Mutating a minibinder against a helix-hairpin-helix protein

The surface covered by the binder is a helical stretch of a helix-hairpin-helix domain-containing protein from Actinomycetota, together with a short neighboring segment. It combines exposed hydrophobic side chains with several positive charges.

Target sequence: MKKPKKSNQDLDISQAELDRYESLDREWREYGISAPARRALVDAKLYKVSDLRKISQSDLEDLHGMGKSAVARLKVLMNAKKIKFLP

Starting binder, 91 residues: SRRERRKALLTALKEEIELEFKVVLNDENTEELIEALADDDEDDDEVVEGLAVLFHVVREQSKEAGLAEIPKDEFVARVKEAAARVRARLQ

Backbone model:
């Protein structure tokens, strides 16, 4: 039996919103980035590794849904592709 | 501790990847990844899978060397096999 939880704070993301994320997060999906982190990246208008030049490391770390392991994975990808955060 | 055991597993696995694919993974970003994965709340299989991002480092180094690129599925399979060897060795 699932524990209770649904409440208003579990409001559904609409199907249109889910379709939008799926249309924009393909590169992140291919890198294995978690769903919360992918939503954070798309909401910040970051769609590919080279887009990380547009954000500072501290701002990336502050995005809602961006955990430590997601940031660490992104930094590995950035280093491999010679991409640097905004100063 | 769980974190120390995971760190030992992940570090040994990184070394196996370096040997098998002839790559260098000794940078601070890879160390930060291992630390973050060792501290993760996921189970050990998910933690090992977190190293799959290293496929992209391996692929870029292979391109720079003019070598054939390994398919992602093959990389993942070989990492899982290496993890089994490392677990047996660390027992």
């Amino acid at each position: 039996m699932k524990k209770p939880k649904k409440s208003n704070q579990d409001l559904d993301i609409s199907q249109a919103e889910l379709d939008r994320y799926e249309s924009l997060d393909r590169e992140w999906r291919e890198y294995g980035i978690s769903a919360p982190a992918r939503r954070a990246l798309v909401d910040a208008k970051l769609y590919k590794v080279s887009d990380l030049r547009k954000i500072s490391q501290s701002d990336l770390e502050d995005l809602h849904g961006m955990g430590k392991s997601a940031v660490a994975r992104l930094k590995v990808l950035m280093n491999a592709k010679k991409i640097k955060f905004l100063p | 501790s769980r974190r120390e055991r995971r760190k030992a597993l992940l570090t040994a696995l990184k070394e196996e990847i370096e040997l098998e694919f002839k790559v260098v993974l000794n940078d601070e970003n890879t160390e930060e990844l291992i630390e973050a994965l060792a501290d993760d709340d996921e189970d050990d299989d998910e933690v090992v899978e977190g190293l799959a991002v290293l496929f992209h480092v391996v692929r870029e180094q292979s391109k720079e060397a003019g070598l054939a690129e390994i398919p992602k599925d093959e990389f993942v399979a070989r990492v899982k096999e290496a993890a089994a060897r490392v677990r047996a060795r660390l027992q």

All structures here are predicted, and each outcome comes from scoring the modelled interface, not from a measurement.

The binder's second helix lies along the target's Ser69 to Val76, while its third faces the target's Tyr31 and Val76 to Lys81. Each mutant is made from, and compared with, the current lead, initially the starting binder. Mutated positions always belong to the binder.

V53I enlarges a third-helix valine that rests on the target's Val76 and Leu77. The mutation is predicted to be neutral and is not kept. Isoleucine contacts Tyr31, Arg73 and Leu77 instead, apparently trading one set of hydrophobic contacts for another of similar worth.

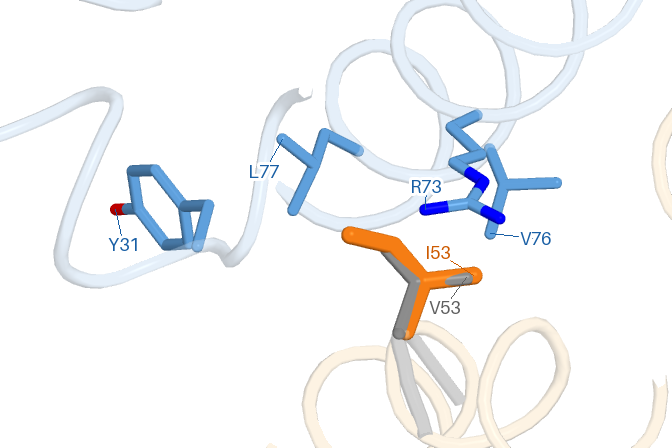
V53I beside the target's Tyr31, Arg73, Val76 and Leu77, with the old side chain gray, the new one orange and target residues blue. Here and below, any dashes link polar atoms that lie close in one sampled model; the text follows the consensus of the predictions, so the two can differ.

E32Y replaces a second-helix glutamate that forms a salt bridge with the target's Lys75. This mutant is far less likely to bind, by the model, and has no reliable placement on the target. Tyrosine is bulky and uncharged, so the lost charge pair is a plausible cause.

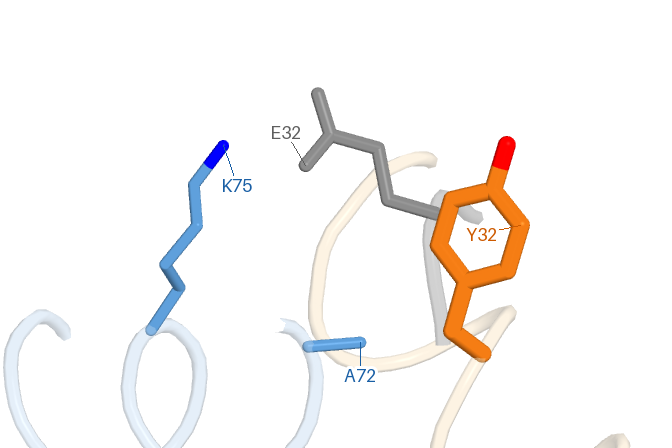
E32Y overlaid on the earlier pose, near the target's Ala72 and Lys75.

A36I+V53A alters Ala36, which lies against the target's Ser69, and Val53, over its Val76 and Leu77. The pair is inferior by the score. Ile36 adds a contact with Lys68, whereas Ala53 only grazes Arg73, Val76 and Leu77. Thinner cover of that patch may be responsible, although the two effects cannot be separated.

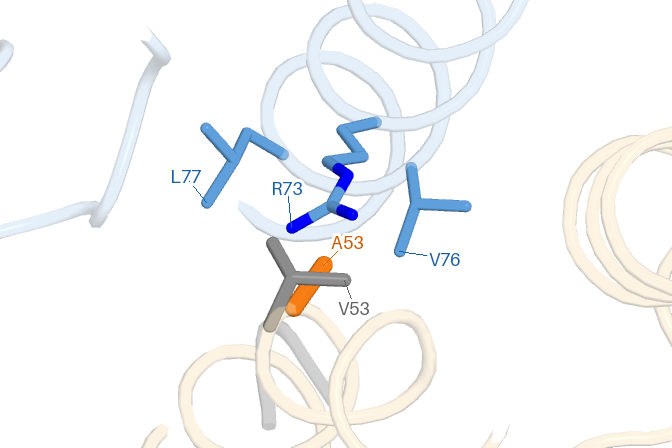
V53A with the target's Arg73, Val76 and Leu77.

N29L changes a second-helix asparagine that touches the target's Lys75 and Val76. The mutation is predicted to be beneficial, and this mutant becomes the current lead. Leucine sits against Lys75 and Asn79, and the binder's Glu60 gains packing with the target's Lys81. The hydrocarbon stem of a lysine is a reasonable partner for leucine, which also favors a helix more than asparagine does.

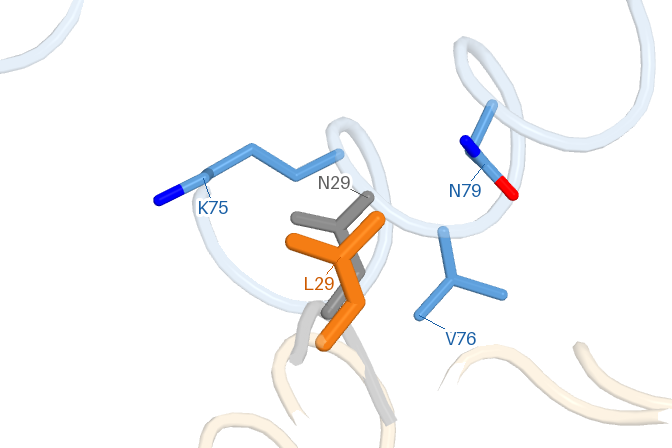
N29L with the target's Lys75, Val76 and Asn79.

V53G+V57F changes two third-helix valines, the first now contacting the target's Arg73 and Leu77, the second its Ala80. The combination is predicted to destabilize the complex severely. Gly53 makes no lasting contact, Phe57 still meets Ala80, and the binder's Glu60 loses its contact with that alanine. The ring seems to offer little in exchange for the packing removed.

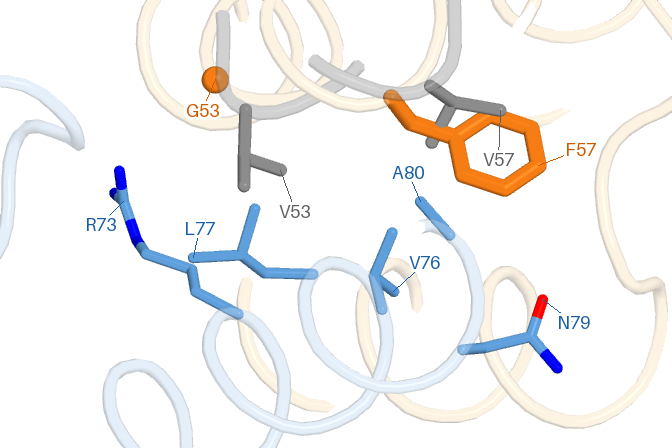
V53G+V57F with the target's Arg73, Val76, Leu77, Asn79 and Ala80.

V53G+L54I removes the same Val53 side chain from the target's Arg73 and Leu77, and alters Leu54, which only brushes its Val76. The mutant is superior by the score and becomes the current lead. The binder shifts, with Gly53 making no steady contact and Ile54 settling onto Arg73, Val76 and Leu77. The binder's Glu42 gains a salt bridge to Arg73, and its Val57 moves from Ala80 to Tyr31 and Leu77, which its His56 leaves. Glycine may make room for this new seating.

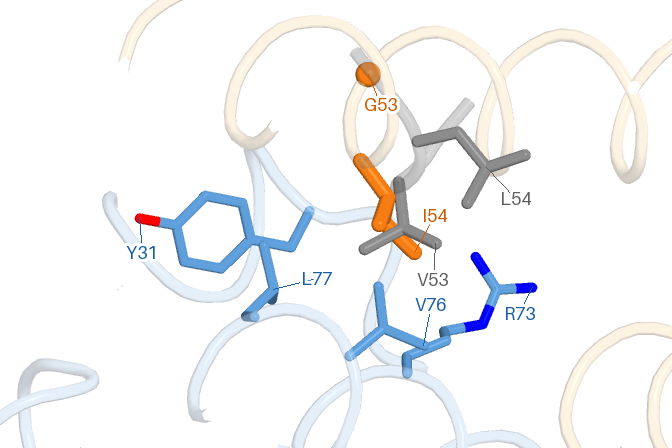
V53G+L54I with the target's Tyr31, Arg73, Val76 and Leu77.

I54L restores leucine where isoleucine covers the target's Arg73, Val76 and Leu77, leaving Gly53 in place. The reversion is predicted to be deleterious. The binder shifts again, and Leu54 scarcely reaches Val76. The binder's His56 replaces Val57 on Tyr31 and Leu77, and its Glu42 loses the salt bridge. Since leucine and isoleucine are isomers, side-chain shape appears to determine the seating when position 53 is glycine.

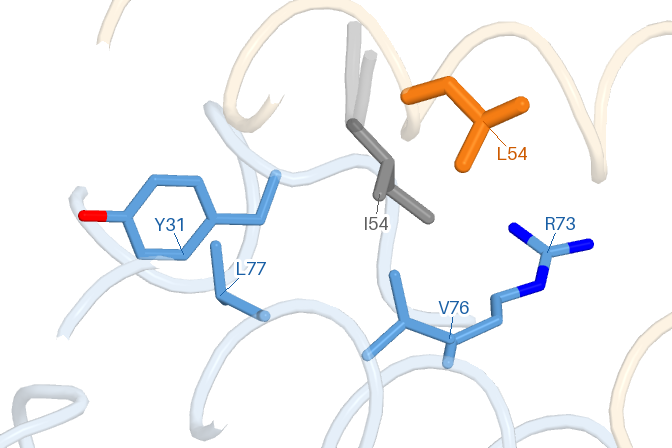
I54L with the target's Tyr31, Arg73, Val76 and Leu77.

N26D+V57F combines a change to loop residue Asn26, in marginal contact with the target's Asn79, with one to Val57, which lies on its Tyr31 and Leu77. By the model, the mutant is much less likely to bind. No dependable pose emerges. Phenylalanine could crowd the interface, but this pair cannot assign the blame.

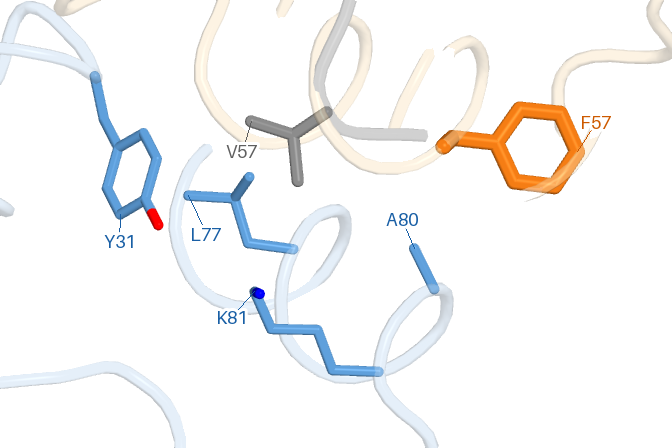
V57F overlaid on the earlier pose, near the target's Tyr31, Leu77, Ala80 and Lys81.

E32N+L33I changes adjacent second-helix residues: Glu32, paired with the target's Lys75, and Leu33, which nestles among its Ala72, Arg73 and Val76. The mutant is greatly inferior by the score, and its position on the target is uncertain. Asparagine gives up the charge, while isoleucine branches closer to the backbone than leucine and may fit differently.

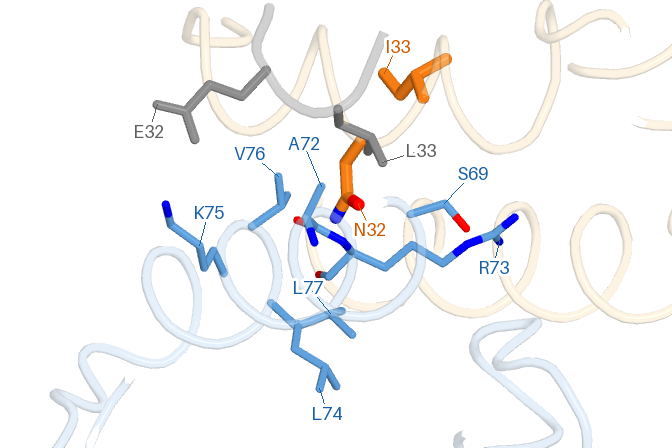
E32N+L33I overlaid on the earlier pose, near the target's Ser69 and Ala72 through Leu77.

L33M+A36W replaces Leu33, on the target's Ala72, Arg73 and Val76, and Ala36, now against its Lys68 and Ser69. The predicted effect is strongly deleterious, and the model cannot settle on a complex. Tryptophan may be too large where the helices approach closely, or flexible methionine may fill the leucine's place poorly.

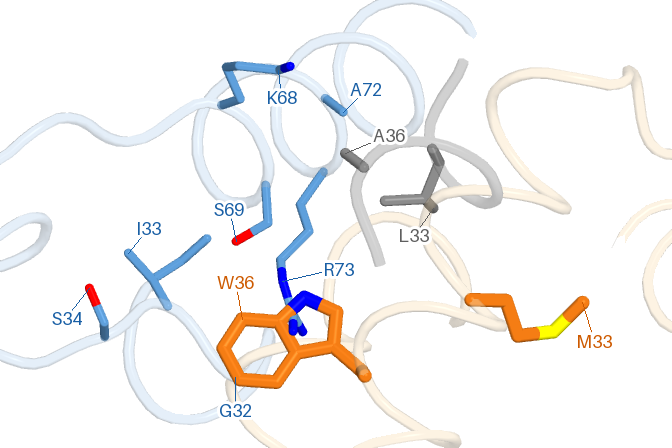
L33M+A36W overlaid on the earlier pose, near the target's Gly32, Ser34, Lys68, Ser69, Ala72 and Arg73.

N26D alone puts a charge on the loop residue that skims the target's Asn79. It is predicted to destabilize the complex greatly, leaving no reliable pose. So slight a contact does not explain the result. This mutation could, however, account for the outcome of N26D+V57F without any contribution from phenylalanine.

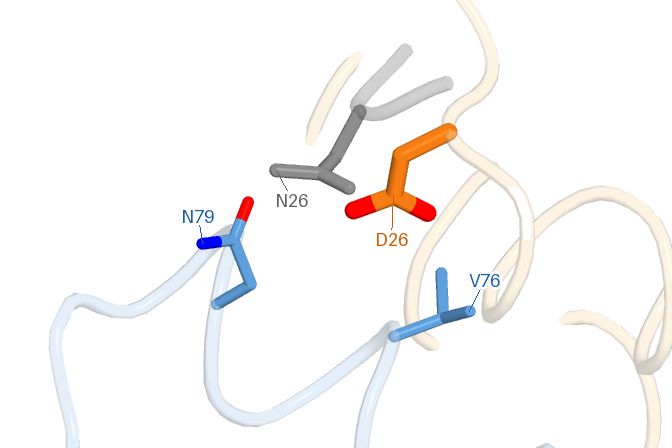
N26D overlaid on the earlier pose, near the target's Val76 and Asn79.

E32D+L33V shortens both the glutamate that pairs with the target's Lys75 and the leucine on its Ala72, Arg73 and Val76. The score rates this mutant far inferior, and its docking is unresolved. Aspartate keeps the negative charge, so the loss may reflect insufficient reach at either position, or the weaker helix preference of both replacements.

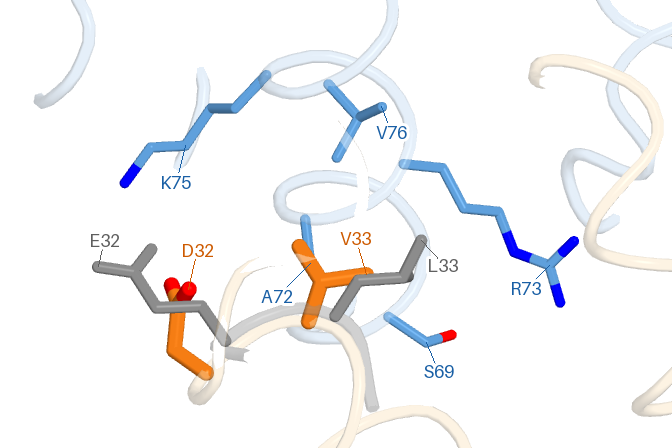
E32D+L33V overlaid on the earlier pose, near the target's Ser69, Ala72, Arg73, Lys75 and Val76.

L29Q+A36I changes Leu29, against the target's Lys75 and Asn79, and Ala36, against its Lys68 and Ser69. Together they are predicted to stabilize the complex, and both enter the current lead. Gln29 adds Val76 to its partners, while Ile36 keeps those of alanine. The binder's Val57, Gln61 and Lys72 gain packing on the target's Lys81, Ala80 and Glu30, respectively. The fit seems closer overall, but neither mutation can be credited alone.

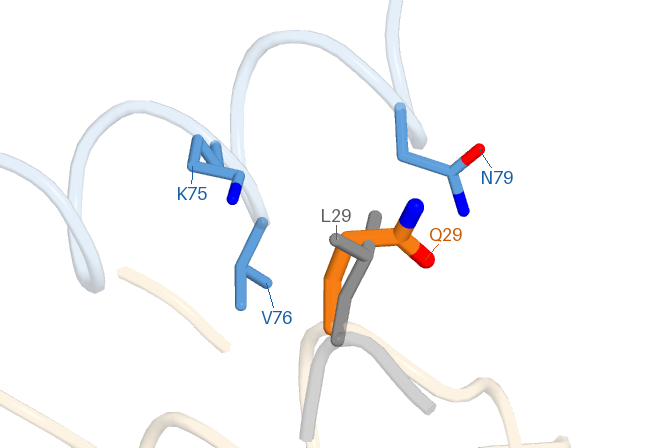
L29Q with the target's Lys75, Val76 and Asn79.

D40E+I54Y lengthens loop residue Asp40, hydrogen-bonded to the target's Ser69, and replaces Ile54, which now contacts its Tyr31, Arg73, Val76 and Leu77. Binding is much less likely, by the model, which finds no convincing arrangement. Tyrosine may overfill the hydrophobic site, and glutamate may misplace the hydrogen bond.

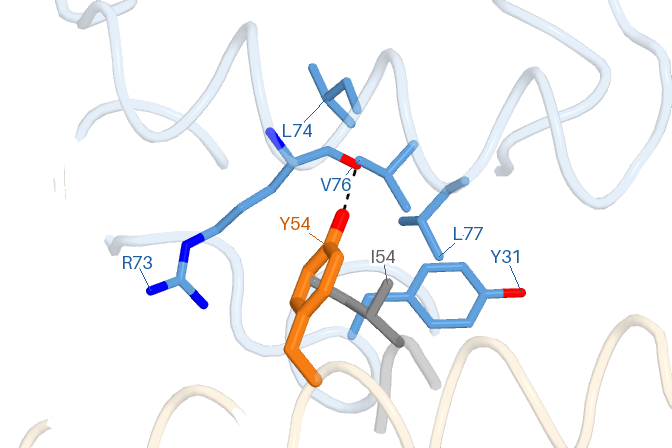
I54Y with the target's Tyr31, Arg73, Leu74, Val76 and Leu77.

E42N+K72H alters two salt-bridge partners: loop residue Glu42, paired with the target's Arg73, and fourth-helix Lys72, paired with its Glu30. The change is predicted to be highly deleterious. Asn42 has no persistent contact, His72 touches Glu30 without a salt bridge, and the binder's Gln29 loses Val76. Removing two charge pairs probably loosens the interface.

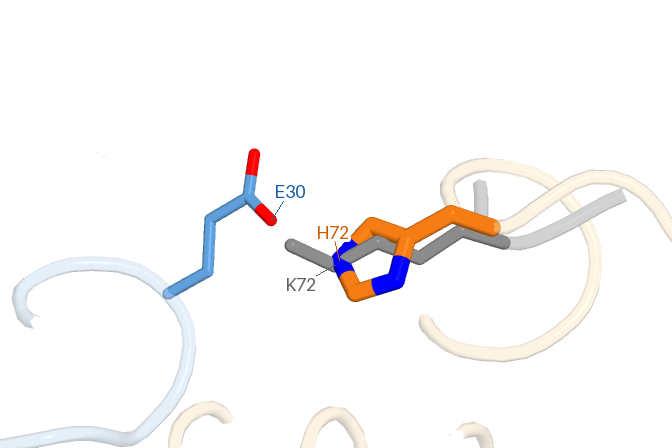
K72H with the target's Glu30.

G50N adds a side chain to a third-helix glycine that lightly touches the target's Glu30, Tyr31, Gly32 and Arg73. The mutant scores as far inferior and lacks a trustworthy pose. Glycine's faint contacts probably mark a close approach with no space for asparagine.

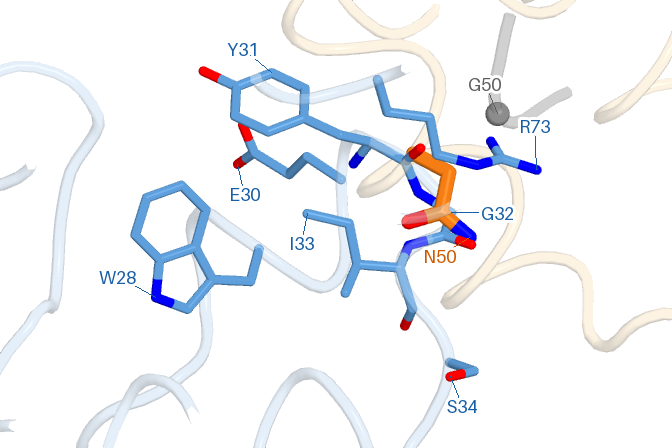
G50N overlaid on the earlier pose, near the target's Trp28, Glu30 through Ser34, and Arg73.

K72M changes only the lysine that lies against the target's Glu30 and forms a salt bridge with it. A large destabilization of the complex is predicted, with no well-defined docking. Methionine is similarly long but uncharged, which suggests, in keeping with the histidine mutant, that the positive charge matters.

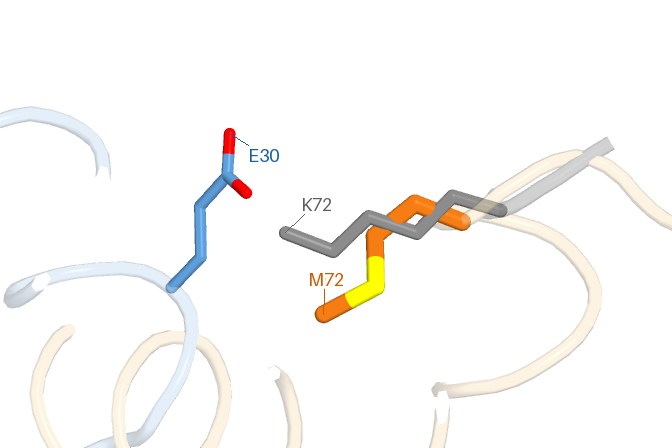
K72M overlaid on the earlier pose, near the target's Glu30.

I54V+Q61L trims Ile54, on the target's Tyr31, Arg73, Val76 and Leu77, and replaces third-helix Gln61, on its Ala80 and Lys81. This mutant is far less likely to bind, by the model, and cannot be placed with confidence. Valine retains isoleucine's branching but may underfill the site, while leucine removes a polar group beside a lysine. Either could be responsible.

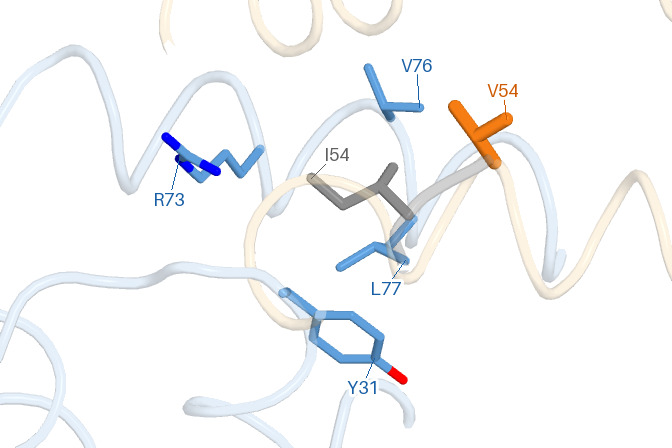
I54V overlaid on the earlier pose, near the target's Tyr31, Arg73, Val76 and Leu77.

The best design is therefore the L29Q+A36I mutant, which differs from the starting binder by N29Q+A36I+V53G+L54I. It is far superior to the start by the score, and its interface is predicted with confidence.

Final binder: SRRERRKALLTALKEEIELEFKVVLNDEQTEELIEILADDDEDDDEVVEGLAGIFHVVREQSKEAGLAEIPKDEFVARVKEAAARVRARLQ

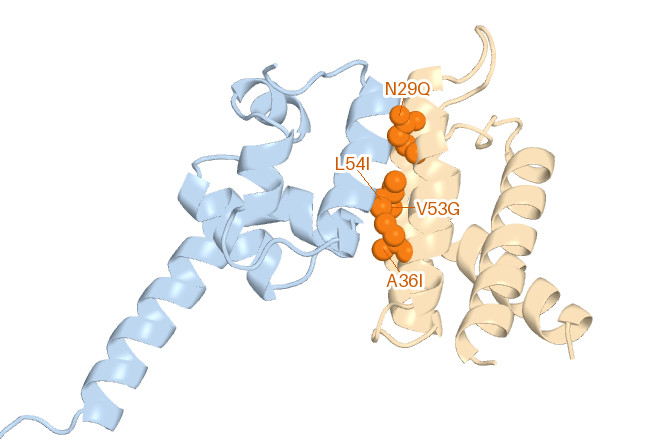
The final complex, with the target pale blue, the binder pale orange and side chains that differ from the start as orange spheres.

For this target, the predictions favor closely fitted aliphatic side chains over the patch formed by Tyr31, Val76, Leu77 and the stem of Arg73. The binder supplies Leu33, Val57 and Ile54, the last preferred over leucine when Gly53 lies beside it. At the margins, the favored design places Gln29 against the target's Lys75 and Asn79, Ile36 against Lys68, Asp40 at Ser69, and Val58 and Gln61 on Ala80.

The predictions also favor complementary charges around the patch: binder Glu32 for target Lys75, Glu42 for Arg73, and Lys72 for Glu30. Single mutations argue against removing the charge at binder positions 32 and 72, enlarging Gly50, or putting aspartate at 26. Aromatic residues at 36, 54 and 57 and replacements of Leu33 also look unfavorable, although that evidence comes only from double mutants.